Minibinder design against a MarR family regulator

The target is a DNA-binding MarR family transcriptional regulator from Actinomycetota.

Target sequence: MYDGGMTAKNDRTGGDERGTAFRINRNSVRSLSPTYADAFLGLVRAGEQLERTLDSELRRAHGIGLRGFEVLLHLGVFSPDGRLPLTQLTVQAPLSQSRMSRLVAELERDGLVSRETDERDTRAVKVAITEEGLGLLRAAQDTHYDGLERHLFSRLTRDDIAQLAKVTRKLLRRVDDEGAGSRGA

Starting binder sequence: MTTHERVKEALRVNNSRIGRAYLMGDLLAEAVEAMIAAGLSEEERAEEYKKVKQELYDIFMKAIKELDNE

Structure prediction before any mutation:
């Protein structure tokens, strides 16, 4: 269809290009301006790289990946008694229950968690962290926090960290998606 | 802000497994600091910690339910 825009990129000399997200030349070619492209691609690529690096370090040091560490941390730190419903472990993600079940099965094979049937709701499965799981969690926390320091925080100034937290909070904050329609009138 | 309000606002931003754990850990650290300032022994702090952790968990679950209903 229309692909001549990339060959005409030399003519992207409109008005205040640096202040807008898009550039359009007289041939109607659209592209992201440099600052907006850096922000978009930087966010995506930096996030992917950080997750891969932290995952690799945890696997090398402890034999579990970042997702396994997150499950252990949630059970050991967040839950009051080391037990949570499997459905609660899928929080925040459209992660299929089948993918979470497979992860839990892996952790169980390694002796780090166990599965229990909830006596009050026989349709519910609870996952409990074991003593071996708690021991590994404590050691893996050191690896995780050292990794965050080496690969993220040490590369940024305190102001960079504050600004990063500020902008990512804006991007992540859940907002009502039906407010206007619900009020009617 | 109350603890409930702090938890709910934080969860609007990051309601992930690791985010909940980070926030719980931070709140528990605050509680332990307060216990030390109040002069509780190590054994007394261990017992109070269990109680506080359960109370915080109940606050989290209430906030999560409220957010799910918005």

All structures and binding outcomes described here are computed predictions, and none has been measured.

Variant 1. R20->Q changes a residue in the binder's second helix that rests against target H74, F78 and V91. The modelled interface improves, and this variant becomes the parent, the design on which further substitutions are made. Glutamine keeps the F78 contact and forms a hydrogen bond with H74. A shorter, neutral amide probably partners the histidine better than arginine does.

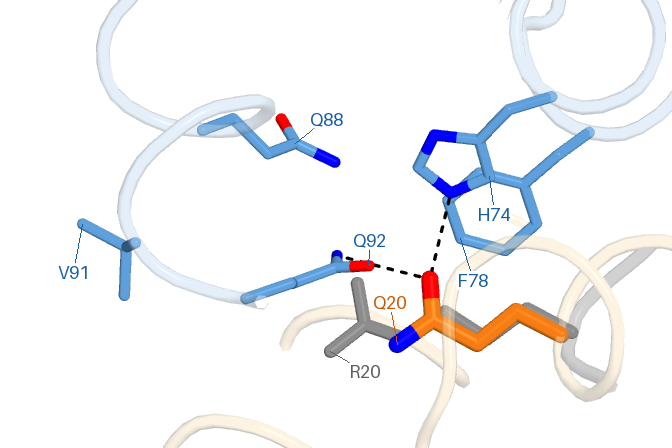
R20->Q beside target H74, F78 and V91, with the old side chain in gray, the new one in orange and target residues in blue. Here and below, any dashes link polar atoms that lie close in one sampled model; some don't hold up in repeat predictions, and the text doesn't count them.

Variant 2. K53->R replaces a helix 3 lysine that hydrogen-bonds to the backbone of target G76, V77 and S79 and touches P80. Predicted affinity decreases sharply, so lysine stays. Arginine still reaches G76, S79 and P80 but misses the bond to V77. Its broad, flat guanidinium group may fit this cluster of backbone carbonyls less well than lysine's compact ammonium group.

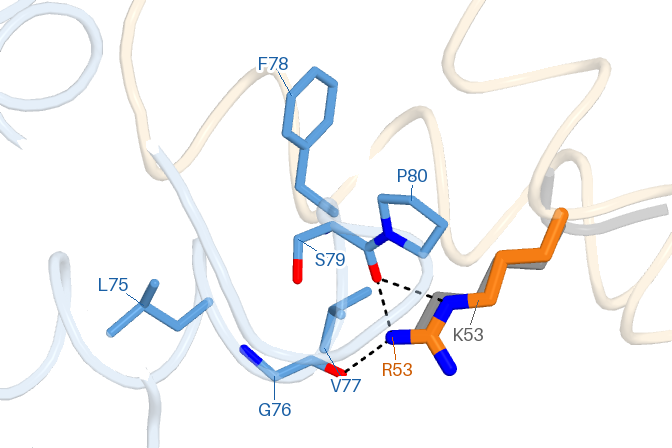
K53->R with the target stretch from L75 to P80.

Variant 3. L67->E/E70->L alters the binder's C-terminal end, where L67 makes a backbone hydrogen bond with target R174 and binder E70 lies near the similarly charged target D176. The modelled interaction gets much weaker, and the pair is dropped. Neither new residue holds a steady contact, the binder shifts, and its E9 and R12 lose their contacts with target R173. The effects of the two substitutions cannot be separated.

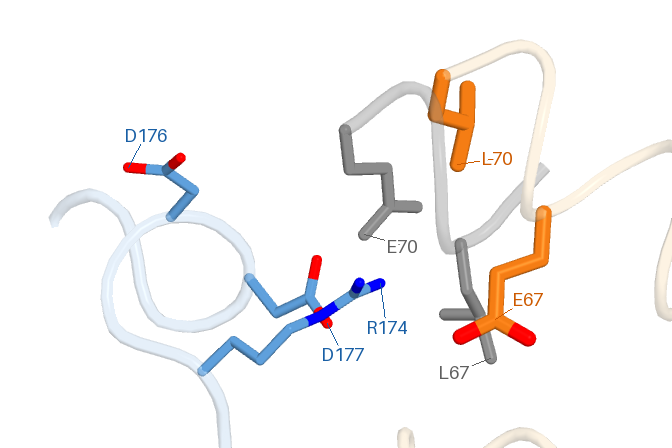
L67->E/E70->L with target R174, D176 and D177.

Variant 4. F60->I exchanges a helix 3 ring that lies against target F78 for a branched aliphatic side chain. Predicted affinity is essentially unchanged, and the parent keeps F60. Isoleucine also contacts F78, suggesting that hydrophobic contact suffices here without an aromatic ring.

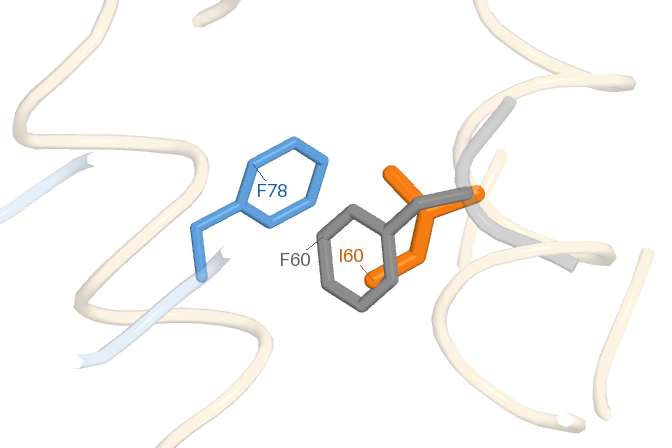
F60->I next to target F78.

Variant 5. Q20->L puts leucine in place of the helix 2 glutamine that hydrogen-bonds to target H74 and touches F78. The modelled interface deteriorates greatly, and Q20 is retained. Leucine still meets F78 but has no polar group to offer H74. The binder also shifts, and its R12 and V13 no longer lie against target R173. The hydrogen bond plausibly helps hold helix 2 in position.

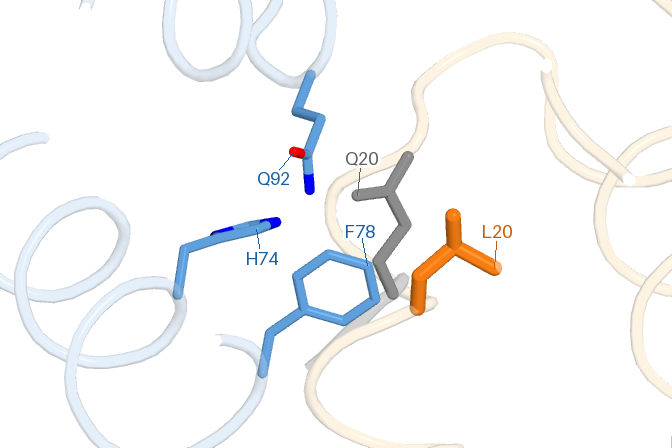
Q20->L with target H74, F78 and Q92.

Variant 6. Y57->V shrinks a helix 3 residue that sits among target F78, S79, P80 and L84 and hydrogen-bonds to Q88. A large decrease in predicted affinity follows, leaving the parent as it was. The binder can no longer be placed reliably, so no new contacts can be described. Valine is probably too short to span this patch, and it lacks the hydroxyl.

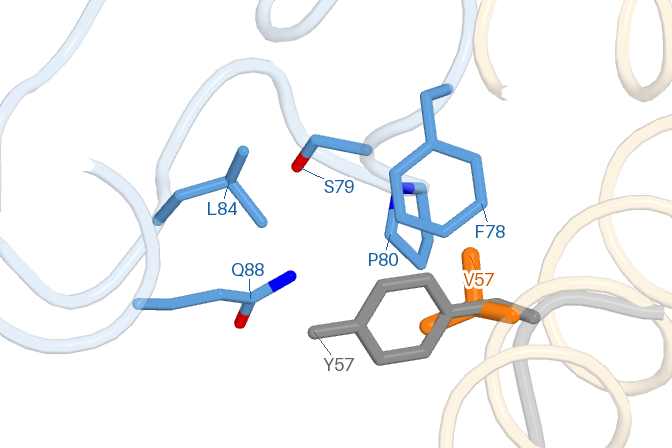
Y57->V laid onto the parent's pose, with target F78, S79, P80, L84 and Q88.

Variant 7. V13->G removes a helix 1 side chain that nestles against target R169 and R173. The modelled interaction becomes far weaker, and valine stays. Glycine only grazes R169, and neighbouring binder R12 loses its contacts with target R173 and R174. Valine likely steadies this end of the helix by covering the nonpolar parts of the arginines, and glycine may also loosen the helix itself.

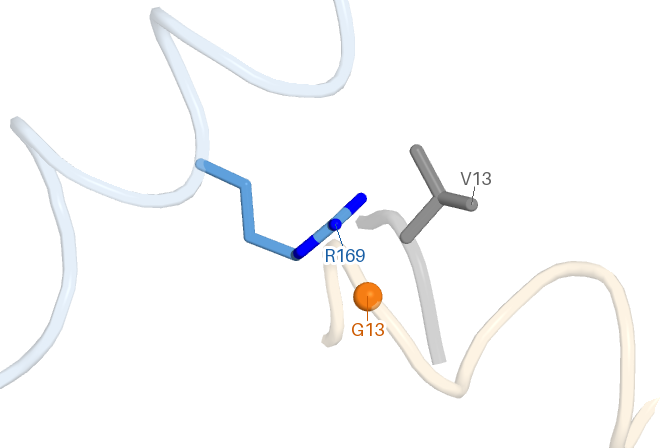
V13->G near target R169, with the parent binder laid onto the new pose.

Variant 8. Y22->I replaces a helix 2 tyrosine that contacts target L73 and Y145 and hydrogen-bonds to H144. Predicted affinity decreases, and the substitution is not kept. Isoleucine makes no lasting contact with the target. The site seems to need the reach of the ring, its polar tip, or both.

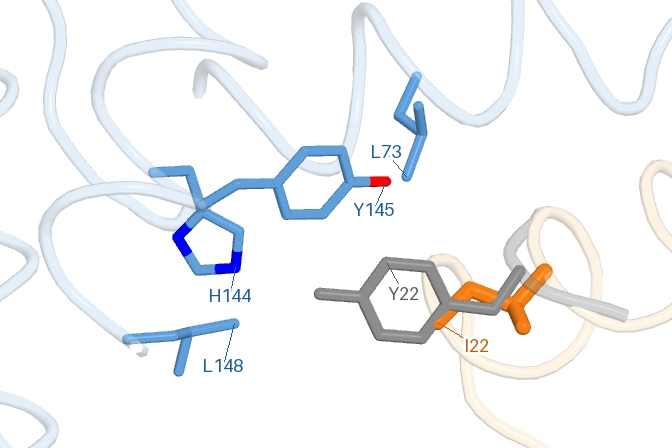
Y22->I with target L73, H144, Y145 and L148.

Variant 9. K53->Y places an aromatic residue where the binder's lysine bonds to the backbone of target G76, V77 and S79. The modelled interface deteriorates severely, so the parent stands. No dependable binding arrangement emerges. A single neutral hydroxyl on a bulky ring presumably cannot replace a charged group that donates several hydrogen bonds at once.

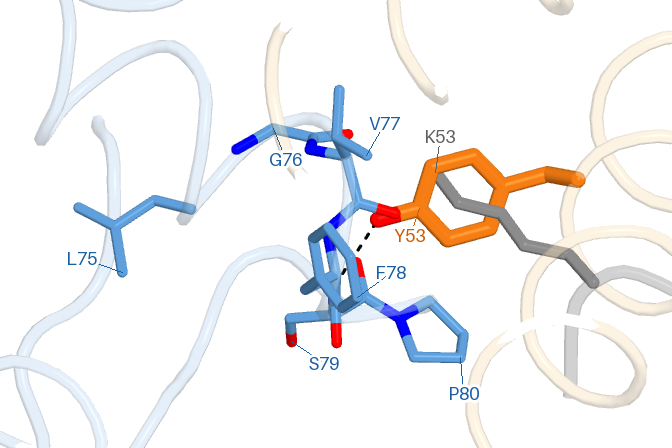
K53->Y with target G76, V77, S79 and P80.

Variant 10. I18->K/Q20->L changes two helix 2 residues: I18 touches target E70 and L73, while Q20 bonds to target H74 and touches F78. The modelled interaction gets weaker, and neither substitution is carried forward. In a shifted pose, K18 lies against target Q92 and P94 without forming a salt bridge to target E70, and L20 contacts only F78. The loss is smaller than with Q20->L alone, so the lysine may partly compensate for the missing H74 bond.

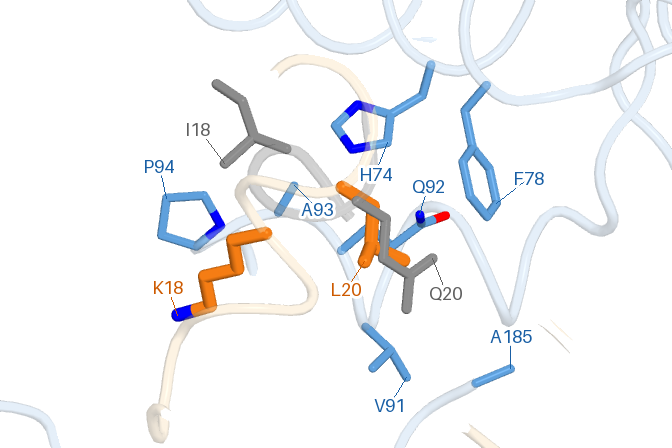
I18->K/Q20->L with target H74, F78, Q92 and P94, the parent binder laid onto the new pose.

Variant 11. V13->M lengthens the helix 1 side chain that meets target R169 and R173. Predicted affinity decreases, and V13 remains. Methionine touches only R169, while binder E9 loses its salt bridge to target R173 and binder R12 also parts from that arginine. Together with the glycine result, this suggests that the site suits a compact hydrophobic side chain.

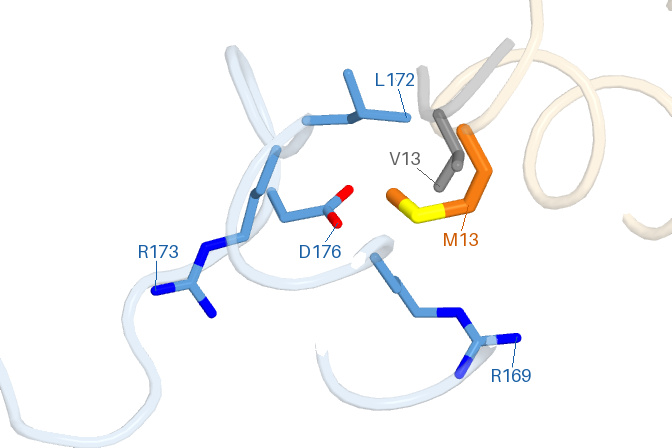
V13->M with target R169, L172, R173 and D176.

Variant 12. A21->S/D26->F alters helix 2 at A21, which touches target L73, and at D26, which has no stable target contact. The modelled interaction gets stronger, and both substitutions enter the parent. Serine keeps the L73 contact and adds a hydrogen bond to target H74, while binder V13 gains contact with target L172. F26 does not engage the target steadily. The serine bond is a plausible explanation, but neither substitution is tested alone.

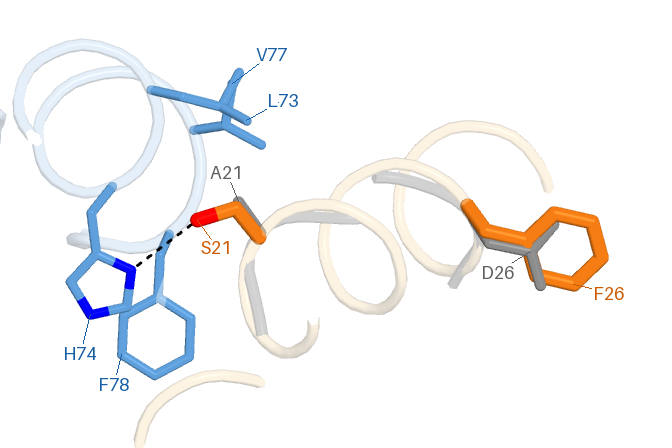
A21->S/D26->F with target L73, H74, V77 and F78.

Variant 13. M24->Y/K53->F introduces rings at binder M24, which rests on target V77 and F78, and at binder K53, which bonds to the nearby target backbone. Predicted affinity decreases steeply, and the pair is discarded. The prediction settles on no trustworthy placement of the binder. Phenylalanine cannot make lysine's hydrogen bonds, which could be enough to explain the result given K53->Y. The effect of M24->Y remains unknown.

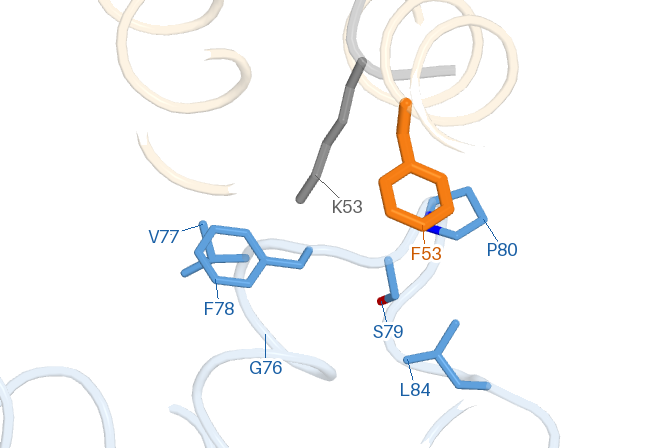
K53->F with target G76, V77, F78, S79 and P80.

Variant 14. K53->R is now made in the parent carrying S21 and F26, where lysine still bonds to the backbone of target G76, V77 and S79. The modelled interface deteriorates, and lysine is kept. This time arginine preserves all those bonds, but binder Y57 and M61 lose their contacts with target Q88. Accommodating the larger group appears to cost contacts, whether at this site or nearby.

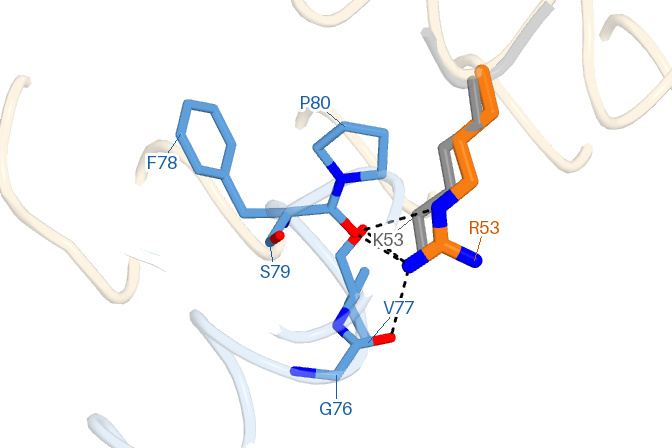
K53->R with the target stretch from G76 to P80.

Variant 15. Q20->R/F60->Y changes two binder residues that touch target F78, of which Q20 also hydrogen-bonds to target H74. The result is a weaker modelled interaction, and the parent is unchanged. Both new residues contact F78, but arginine lies against H74 without the hydrogen bond, and binder Y57 loses its bond to target Q88. Reversing the first substitution probably contributes, although a cost from Y60 cannot be excluded.

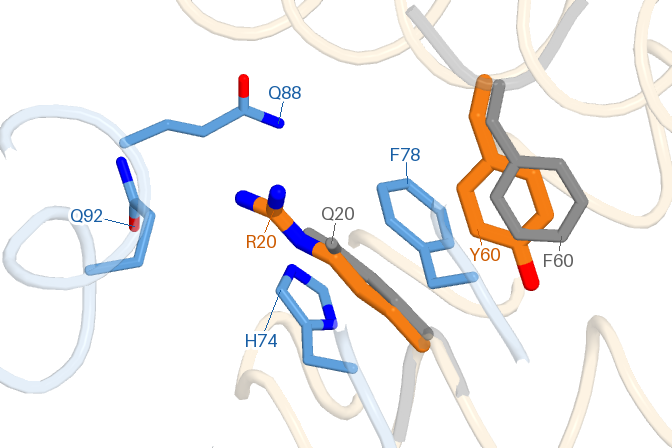
Q20->R/F60->Y with target H74, F78, Q88 and Q92.

Variant 16. R17->M replaces a helix 2 arginine that forms a salt bridge with target E70, hydrogen-bonds to the backbone of target L89 and contacts H74. Predicted affinity increases, making this the new parent. Methionine lies against target E70, V71, H74, Q92 and A93 and keeps the backbone hydrogen bond to H74. Binder R12 also regains a backbone bond with target R174. The fit of a flexible nonpolar chain seems to outweigh the lost salt bridge, perhaps because burying a charge is costly.

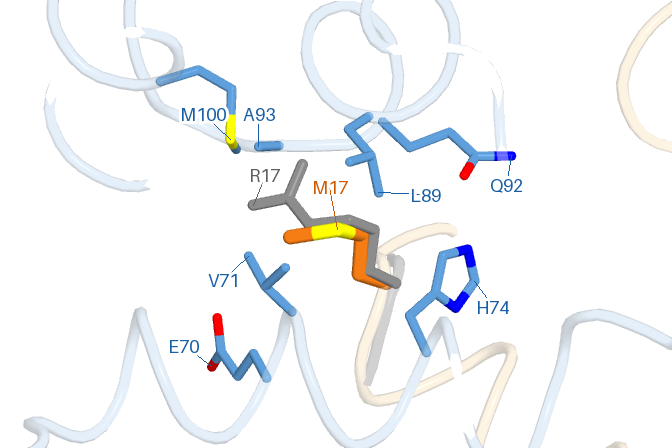
R17->M with target E70, V71, H74, L89, Q92 and A93.

Variant 17. L67->I changes the branching of a helix 3 residue whose backbone hydrogen-bonds to target R174. The modelled interaction stays about as strong, and the parent keeps leucine. Isoleucine has no persistent target contact, which suggests that this peripheral bond contributes little.

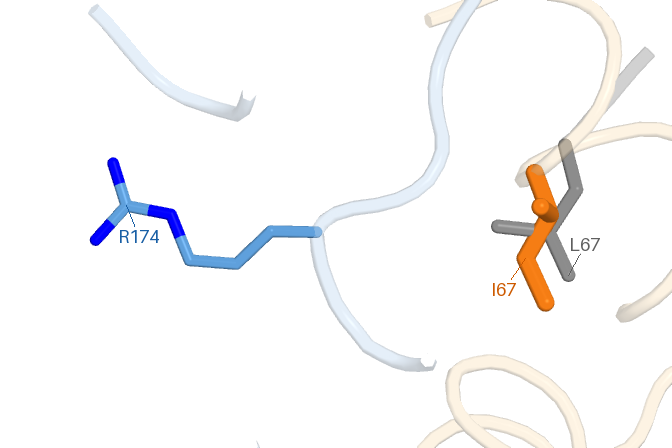
L67->I near target R174.

The best design is variant 16, which carries R17->M/R20->Q/A21->S/D26->F. Its predicted affinity is far higher than that of the starting binder, and its interface is modelled with confidence.

Final binder sequence: MTTHERVKEALRVNNSMIGQSYLMGFLLAEAVEAMIAAGLSEEERAEEYKKVKQELYDIFMKAIKELDNE

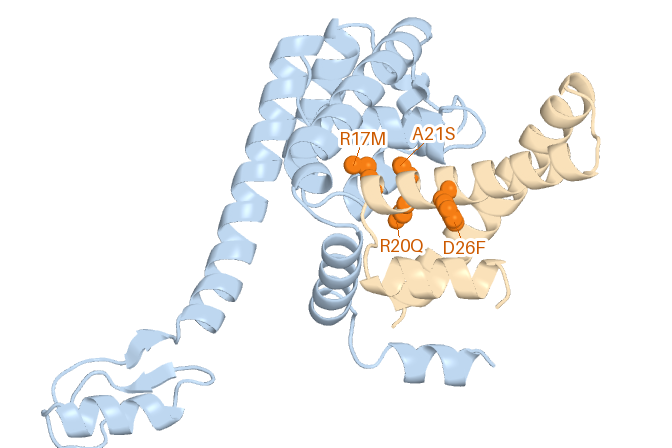
The whole final complex, with the target in pale blue, the binder in pale orange and side chains that differ from the start as orange spheres.

The predictions favor a binder whose second helix surrounds target H74 with uncharged side chains. Methionine suits position 17, and glutamine at 20 hydrogen-bonds to H74 and, in the final model, to target Q92. Serine at 21 adds another bond to H74, though its benefit is seen only together with F26. Tyrosine at 22 reaches target H144 and Y145.

On helix 3, the predictions favor lysine at 53 for the backbone of target G76, V77 and S79, and tyrosine at 57 for the patch between target F78 and Q88. Binder M24, F60 and M61 provide hydrophobic cover for F78, with isoleucine also tolerated at 60. On helix 1, a compact valine at 13 fits against target R169, L172 and R173.

The changes to avoid, according to these models, are arginine or an aromatic ring at 53, smaller aliphatic residues in place of the tyrosines at 22 and 57, leucine or arginine at 20, and glycine or methionine at 13.